Designing a minibinder against RlpA

The target was the probable endolytic peptidoglycan transglycosylase RlpA from the Cyanobacteriota/Melainabacteria group.

Target sequence: MHFSGAASWYGGKFNGRKTSDGTVFDEKNLTAAHRSLPFGTRLLVMNRKTGDSCVVKVNDRGPFVDGRVIDLSKAAAKQLNMIGSGVATVDCLVLDGQ

Starting binder sequence: MDESEYLEIKSELVKLLEEILNGSVDKEELIKKYERIIKKLKDDELSEEVKKSFDEFVKQVNNDDFKKALSTAFKLFLLVADYFIKEEALKKR

Here is the predicted structure of the unmutated complex.
């Protein structure tokens, strides 16, 4: 399964808060929020504009904004070179994993 | 290509992506696997982009640029997936 759309990333004010999977959000970990994918799902995410990619683990729910398909940790956004833009079009591939 | 050929190529590309991520396969084997996948792609619409992607993948792997190699392989996956989706849409007309 793969999907694409707009991605954003979490600001630092969320660091230390619990995510929907009950773990503590740490902006330094490669994680993501998705509306419905099982927690622990591994995603290969690529920034369509830059070609940069990284692997993230789903540990949270959202985004609940129309047109946005995923929210990324700060670490993931840094690897995708999207910190400055705040939003990027991404392609996501679900990897087999837990 | 038909659905069974597409699913085989897709499966091989996903395995290649995992092998790059895990570092579980040496450089020569990565290049061989990429080349084998490309040889299964016989469509003229893909041929120029596919050849370019192979040249880039070889350069990136040989330069230890595995982040770029991963992105090149992922772009090939997306190209193949998009091509098959378009072919299926044409069949439904």

Every verdict on binding came from a predicted interface, with structures and outcomes alike computed rather than measured.

The first design made two swaps in binder helix 1, Leu21Val and Asn22Asp. Leu21 had rested against target Val55, while Asn22 had no steady partner. Predicted binding with the pair improved, and this design became the current lead. Val21 touched both Val55 and Leu95 of the target, and Asp22 formed a salt bridge with target Arg42. Binder Glu18 also reached target Leu95, and binder Lys67 hydrogen-bonded to target Gln79. The new charge pair plausibly helped, though the two swaps were not tested apart.

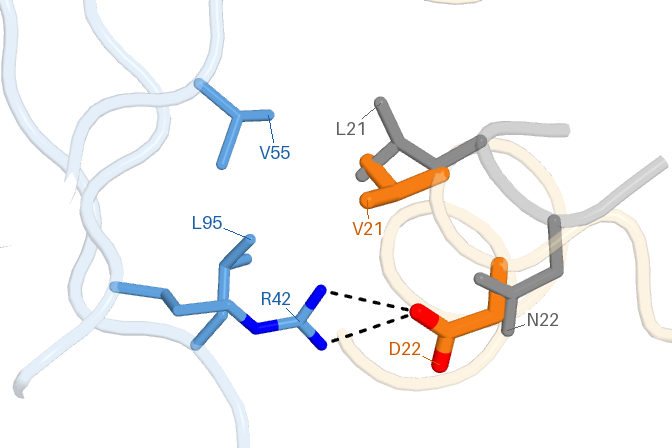
Leu21Val and Asn22Asp, with old side chains in gray, new ones in orange, and target Arg42, Val55 and Leu95 in blue. Each close-up shows one of several predicted models, with close polar atoms joined by dashes; the text goes by what most predictions agree on, which may be fewer bonds.

Glu18Lys reversed a charge in helix 1. Glu18 had touched target Leu95 and hydrogen-bonded to the backbone of target Asp96 and Gly97, close to the negative charge of Asp96. The prediction showed essentially no change from the current lead, which stayed in place. Lys18 kept only the Leu95 contact, so relief from repulsion may have offset the lost hydrogen bonds.

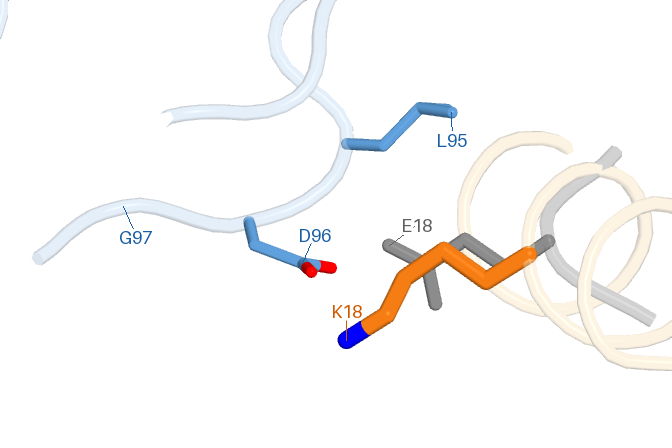
Glu18Lys beside target Leu95, Asp96 and Gly97.

Asp22Glu lengthened the binder side chain that paired with target Arg42. The variant's predicted affinity was lower than that of the current lead, and Asp22 was kept. Glu22 still made the salt bridge, so the contacts did not explain the drop. A longer, more flexible side chain may have cost more to hold in position.

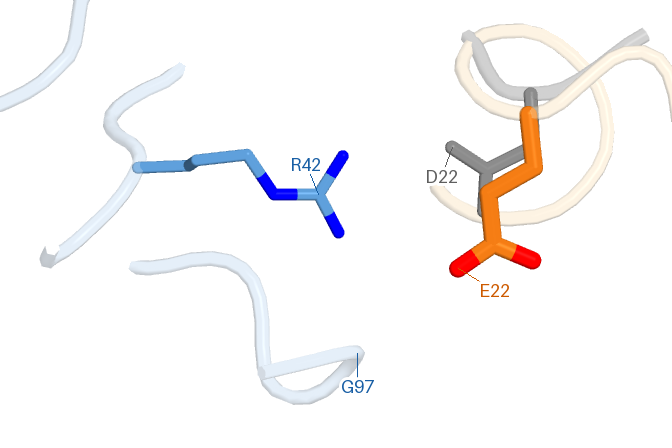
Asp22Glu with target Arg42 and Gly97.

In binder helix 4, Leu78Lys replaced a leucine that lay against target His2 and Asp91. Modelled binding with this swap worsened, and it was dropped. Lys78 still touched Asp91 but sat near the positive charge of target Arg48. Binder Lys67 lost its bond to target Gln79, and binder Lys75 came away from target Met46. Repulsion from Arg48 probably contributed.

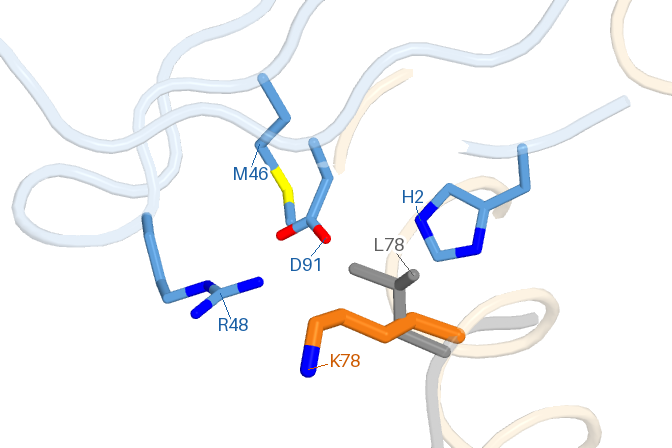
Leu78Lys among target His2, Met46, Arg48 and Asp91.

The next design combined Phe74Asn and Leu78Tyr in helix 4. Phe74 had covered target Leu44, Met46, Asp91 and Leu93, and Leu78 had met target His2 and Asp91. The computed result was a large regression from the current lead, and neither swap was kept. The binder shifted on the target. Asn74 touched target Met46 and hydrogen-bonded to target Ser53, while Tyr78 lay against target Met46, Arg48 and Asp91, hydrogen-bonding to the aspartate. Among other rearrangements, binder Ser71 lost its bond to Ser53. Taking an aromatic ring off a largely hydrophobic patch was a likely cause, but Tyr78 may have shared the blame.

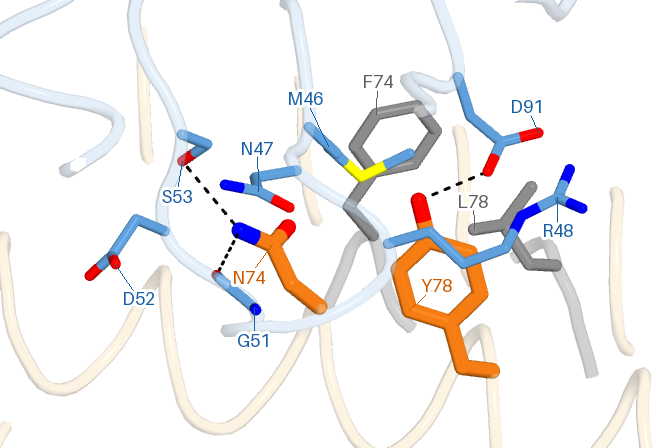
Phe74Asn and Leu78Tyr with target Met46, Arg48, Ser53, Asp91 and their neighbors.

Ser71His and Lys75Asn came together, also in helix 4. Ser71 had hydrogen-bonded to target Ser53 and the backbone of target Gly51, and Lys75 had leaned on target Met46. The variant's expected affinity was far lower than the current lead's, so it was set aside. His71 touched Met46 and Gly51 but made neither hydrogen bond, and Asn75 only grazed Met46. Binder Glu18 traded target Leu95 and Asp96 for a salt bridge with target Arg42. Histidine may have been too bulky for the serine's bonding geometry, although its effect was not isolated.

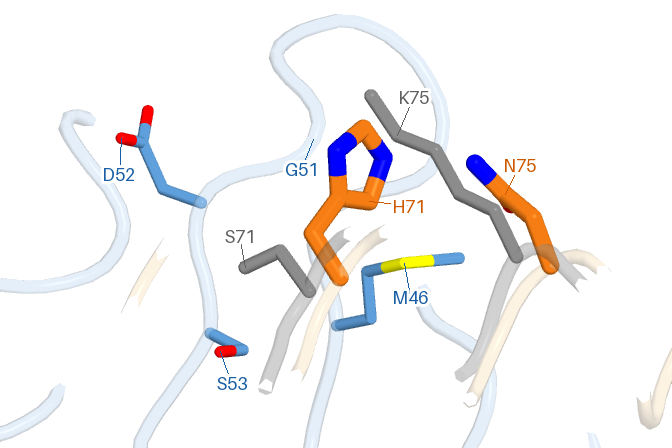
Ser71His and Lys75Asn facing target Met46, Gly51, Asp52 and Ser53.

Leu17Ile changed the branching of a helix 1 side chain that sat against target Leu44. Predicted binding with Leu17Ile improved, and the swap joined Val21 and Asp22 in the current lead. Ile17 rested on target Leu93 instead, and binder Leu78 no longer reached target His2. Isoleucine perhaps fitted this hydrophobic strand surface better, though the contacts alone did not show why.

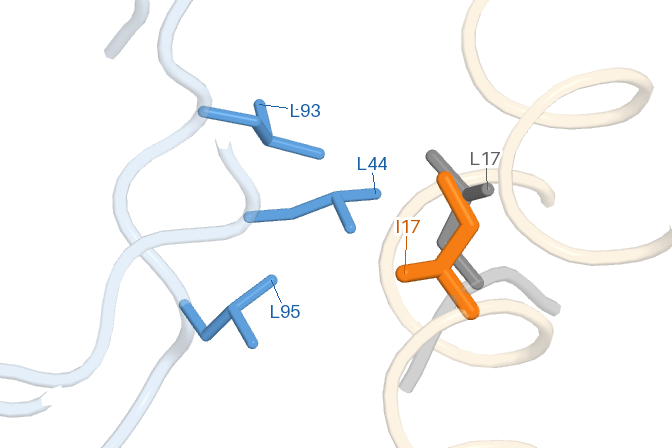
Leu17Ile near target Leu44, Leu93 and Leu95.

Ser71Asn put a larger polar residue in place of the binder serine that bonded to target Gly51 and Ser53. The model gave a regression from the current lead, and Ser71 stayed. Asn71 held the bond to Ser53 but lost the one to the Gly51 backbone, while binder Leu78 regained target His2. This suggested that a small hydroxyl group suited the site because it could reach both partners.

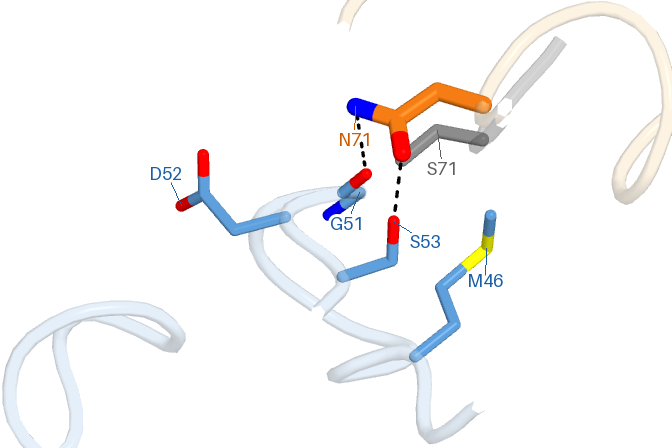
Ser71Asn with target Met46, Gly51, Asp52 and Ser53.

Another design paired Val14Thr in helix 1 with Glu45Asp in helix 3. Val14 had touched target Leu93, and Glu45 had made no lasting contact with the target. The variant's computed affinity was about the same as that of the current lead, which was retained. Thr14 only brushed target Leu93 and Val94, and Asp45 found no partner either. The packing at position 14 appeared to matter little.

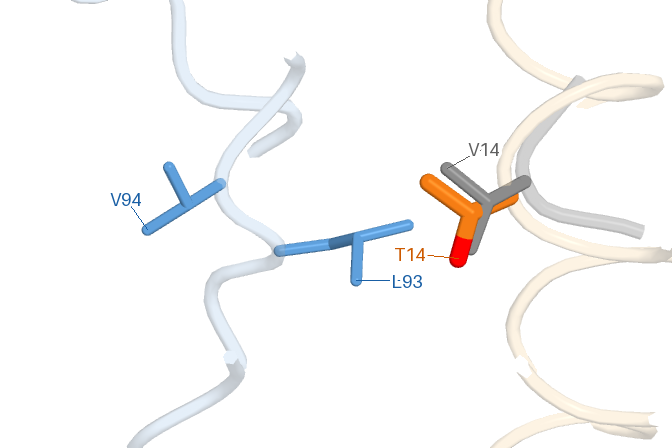
Val14Thr next to target Leu93 and Val94.

Glu18His and Asp22Gln removed two negative charges from helix 1. Glu18 had contacted target Leu95 and the backbone of target Asp96, and Asp22 had paired with target Arg42. Predicted binding with these swaps worsened sharply, and both were discarded. His18 kept only Leu95, Gln22 had no steady partner, and binder Val14 slipped off target Leu93. The missing salt bridge was a reasonable suspect, but the histidine could also have been costly.

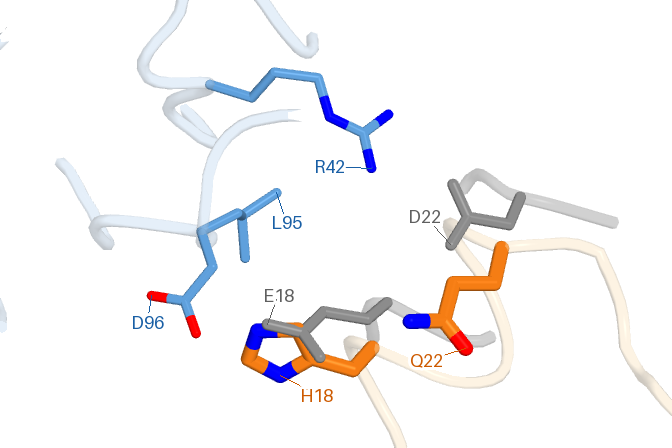
Glu18His and Asp22Gln with target Arg42, Leu95 and Asp96.

Glu18Lys was then tried with Ile17 present. Binder Glu18 still lay on target Leu95 and bonded to the backbone of the like-charged target Asp96. The computed outcome was no real change from the current lead, so Glu18 remained. Lys18 touched both residues without the hydrogen bond. As before, losing a bond and removing a repulsion may have roughly cancelled.

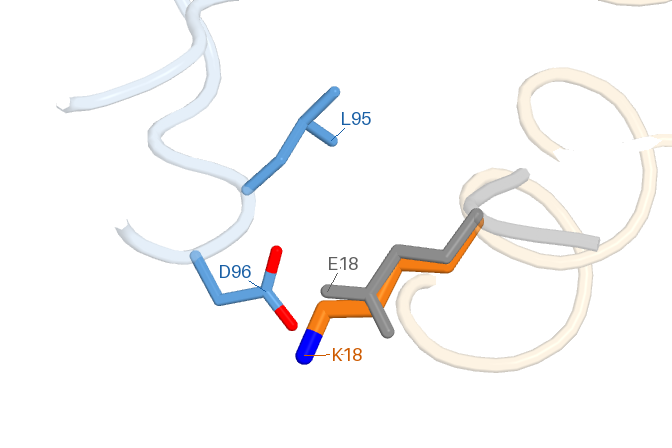
Glu18Lys alongside target Leu95 and Asp96.

Ile17Val and Leu78Ala shortened one side chain on each contacting helix. Ile17 had met target Leu93, and Leu78 had met target Asp91. The variant's modelled affinity was far below the current lead's, and it was not carried forward. Val17 still reached Leu93, but Ala78 scarcely touched target Met46 and Asp91. A new salt bridge between binder Asp82 and target Arg48 did not make up the difference. Reduced nonpolar bulk at either or both positions probably accounted for the loss.

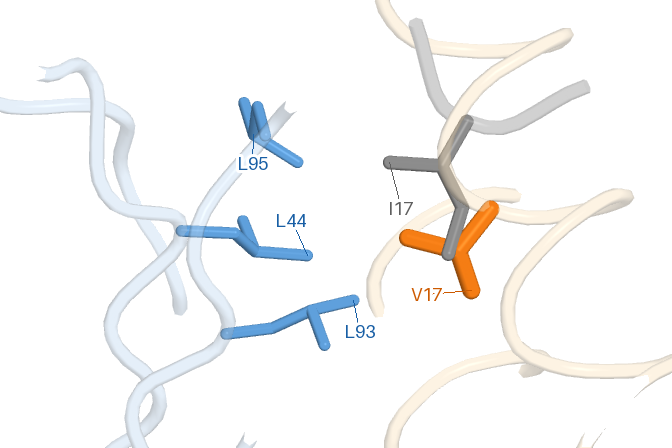
Ile17Val with target Leu44, Leu93 and Leu95.

Val14Thr was next made alone, replacing the binder valine on target Leu93 with a polar residue of similar size. Predicted binding with the swap held about level, and the current lead was unchanged. Thr14 again made only glancing contact with target Leu93 and Val94, supporting the idea that this position contributed little.

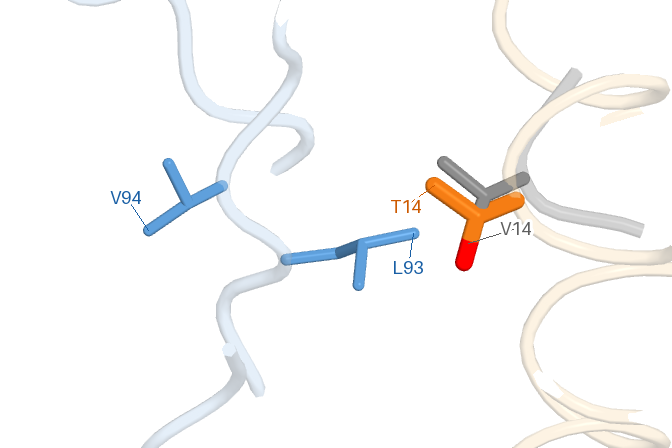
Val14Thr beside target Leu93 and Val94.

Ser71Trp and Leu78Tyr brought two aromatic residues into helix 4. Ser71 had bonded to target Gly51 and Ser53, and Leu78 had rested on target Asp91. The prediction was a large regression from the current lead, and the pair was dropped. The binder could not be placed with confidence, so no new contacts could be read. Tryptophan may have crowded a site that suited serine, though Tyr78 had also appeared in an earlier design that fared badly.

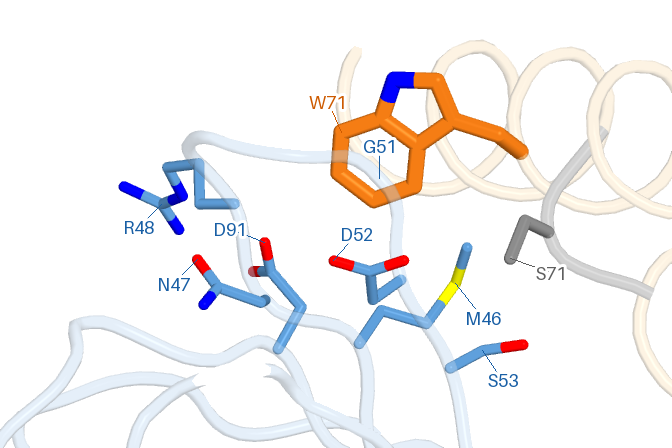
Ser71Trp with target residues including Met46, Gly51, Asp52 and Ser53.

Glu18His in helix 1 was combined with Leu70Ile in helix 4. Glu18 had engaged target Leu95 and Asp96, and Leu70 had sat against target Leu44. The variant's predicted affinity was much lower than that of the current lead, and neither swap was adopted. His18 kept Leu95 and Ile70 kept Leu44. The bond to the Asp96 backbone was gone, but lysine had lost it without penalty, so the contacts did not explain the result. Histidine at 18, altered branching at 70, or both could have been responsible.

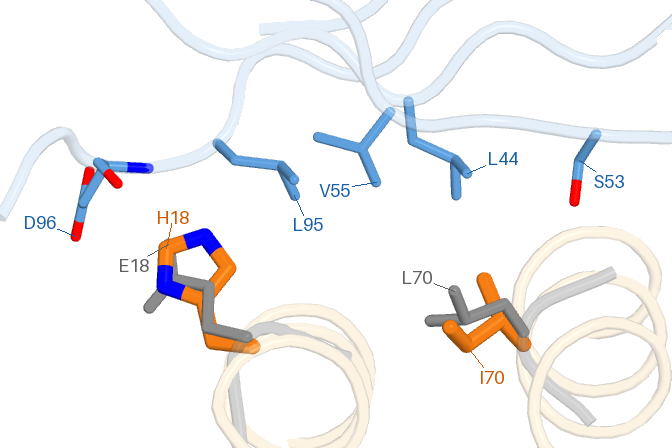
Glu18His and Leu70Ile with target Leu44, Ser53, Val55, Leu95 and Asp96.

Val21Gln and Phe74Tyr added polar groups to both contacting helices. Val21 had touched target Val55 and Leu95, and Phe74 had spanned target Leu44, Met46, Asp91, Cys92 and Leu93. Computed binding with the pair worsened greatly, and the current lead stood. The model found no reliable placement from which to read contacts. Burying an amide or a hydroxyl against mostly nonpolar residues may have been unfavorable, but neither swap was tested alone.

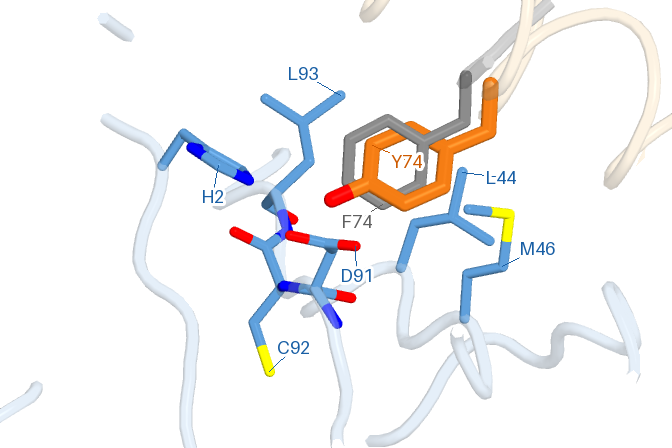
Phe74Tyr among target His2, Leu44, Met46, Asp91, Cys92 and Leu93.

The best design overall carried Leu17Ile, Leu21Val and Asn22Asp. It was predicted to bind far better than the starting binder, and its interface was modelled with confidence.

Final binder sequence: MDESEYLEIKSELVKLIEEIVDGSVDKEELIKKYERIIKKLKDDELSEEVKKSFDEFVKQVNNDDFKKALSTAFKLFLLVADYFIKEEALKKR

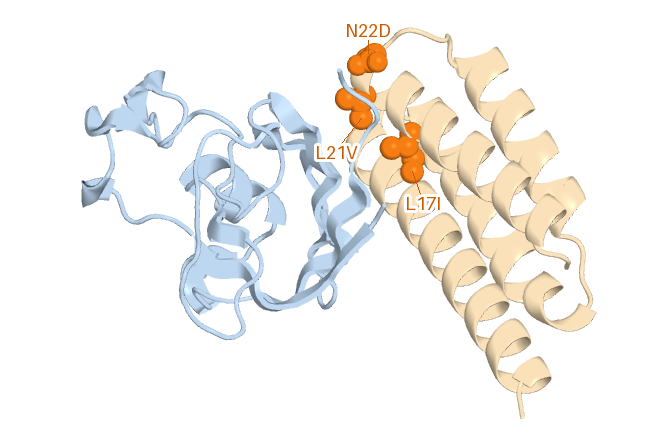
The whole final complex, with the target in pale blue, the binder in pale orange and the side chains that differ from the start as orange spheres.

The predictions favored a binder that laid nonpolar side chains from helices 1 and 4 across the target's strands. Binder Phe74 covered the patch around target Leu44, Met46 and Leu93, flanked by binder Ile17, Leu70 and Phe77. Binder Val21 met target Val55 and Leu95, and binder Lys75 and Leu78 lay against target Met46 and Asp91, respectively. Isoleucine was preferred to leucine at 17. Two polar binder positions favored short side chains: serine over asparagine at 71, bonding to target Gly51 and Ser53, and aspartate over glutamate at 22, pairing with target Arg42.

The predictions tolerated threonine at binder position 14 and lysine at 18, but disfavored lysine at 78, near target Arg48. On the weaker evidence of paired swaps, they also argued against rings at 71, more polar residues at 21 and 74, alanine or tyrosine at 78, and histidine at 18.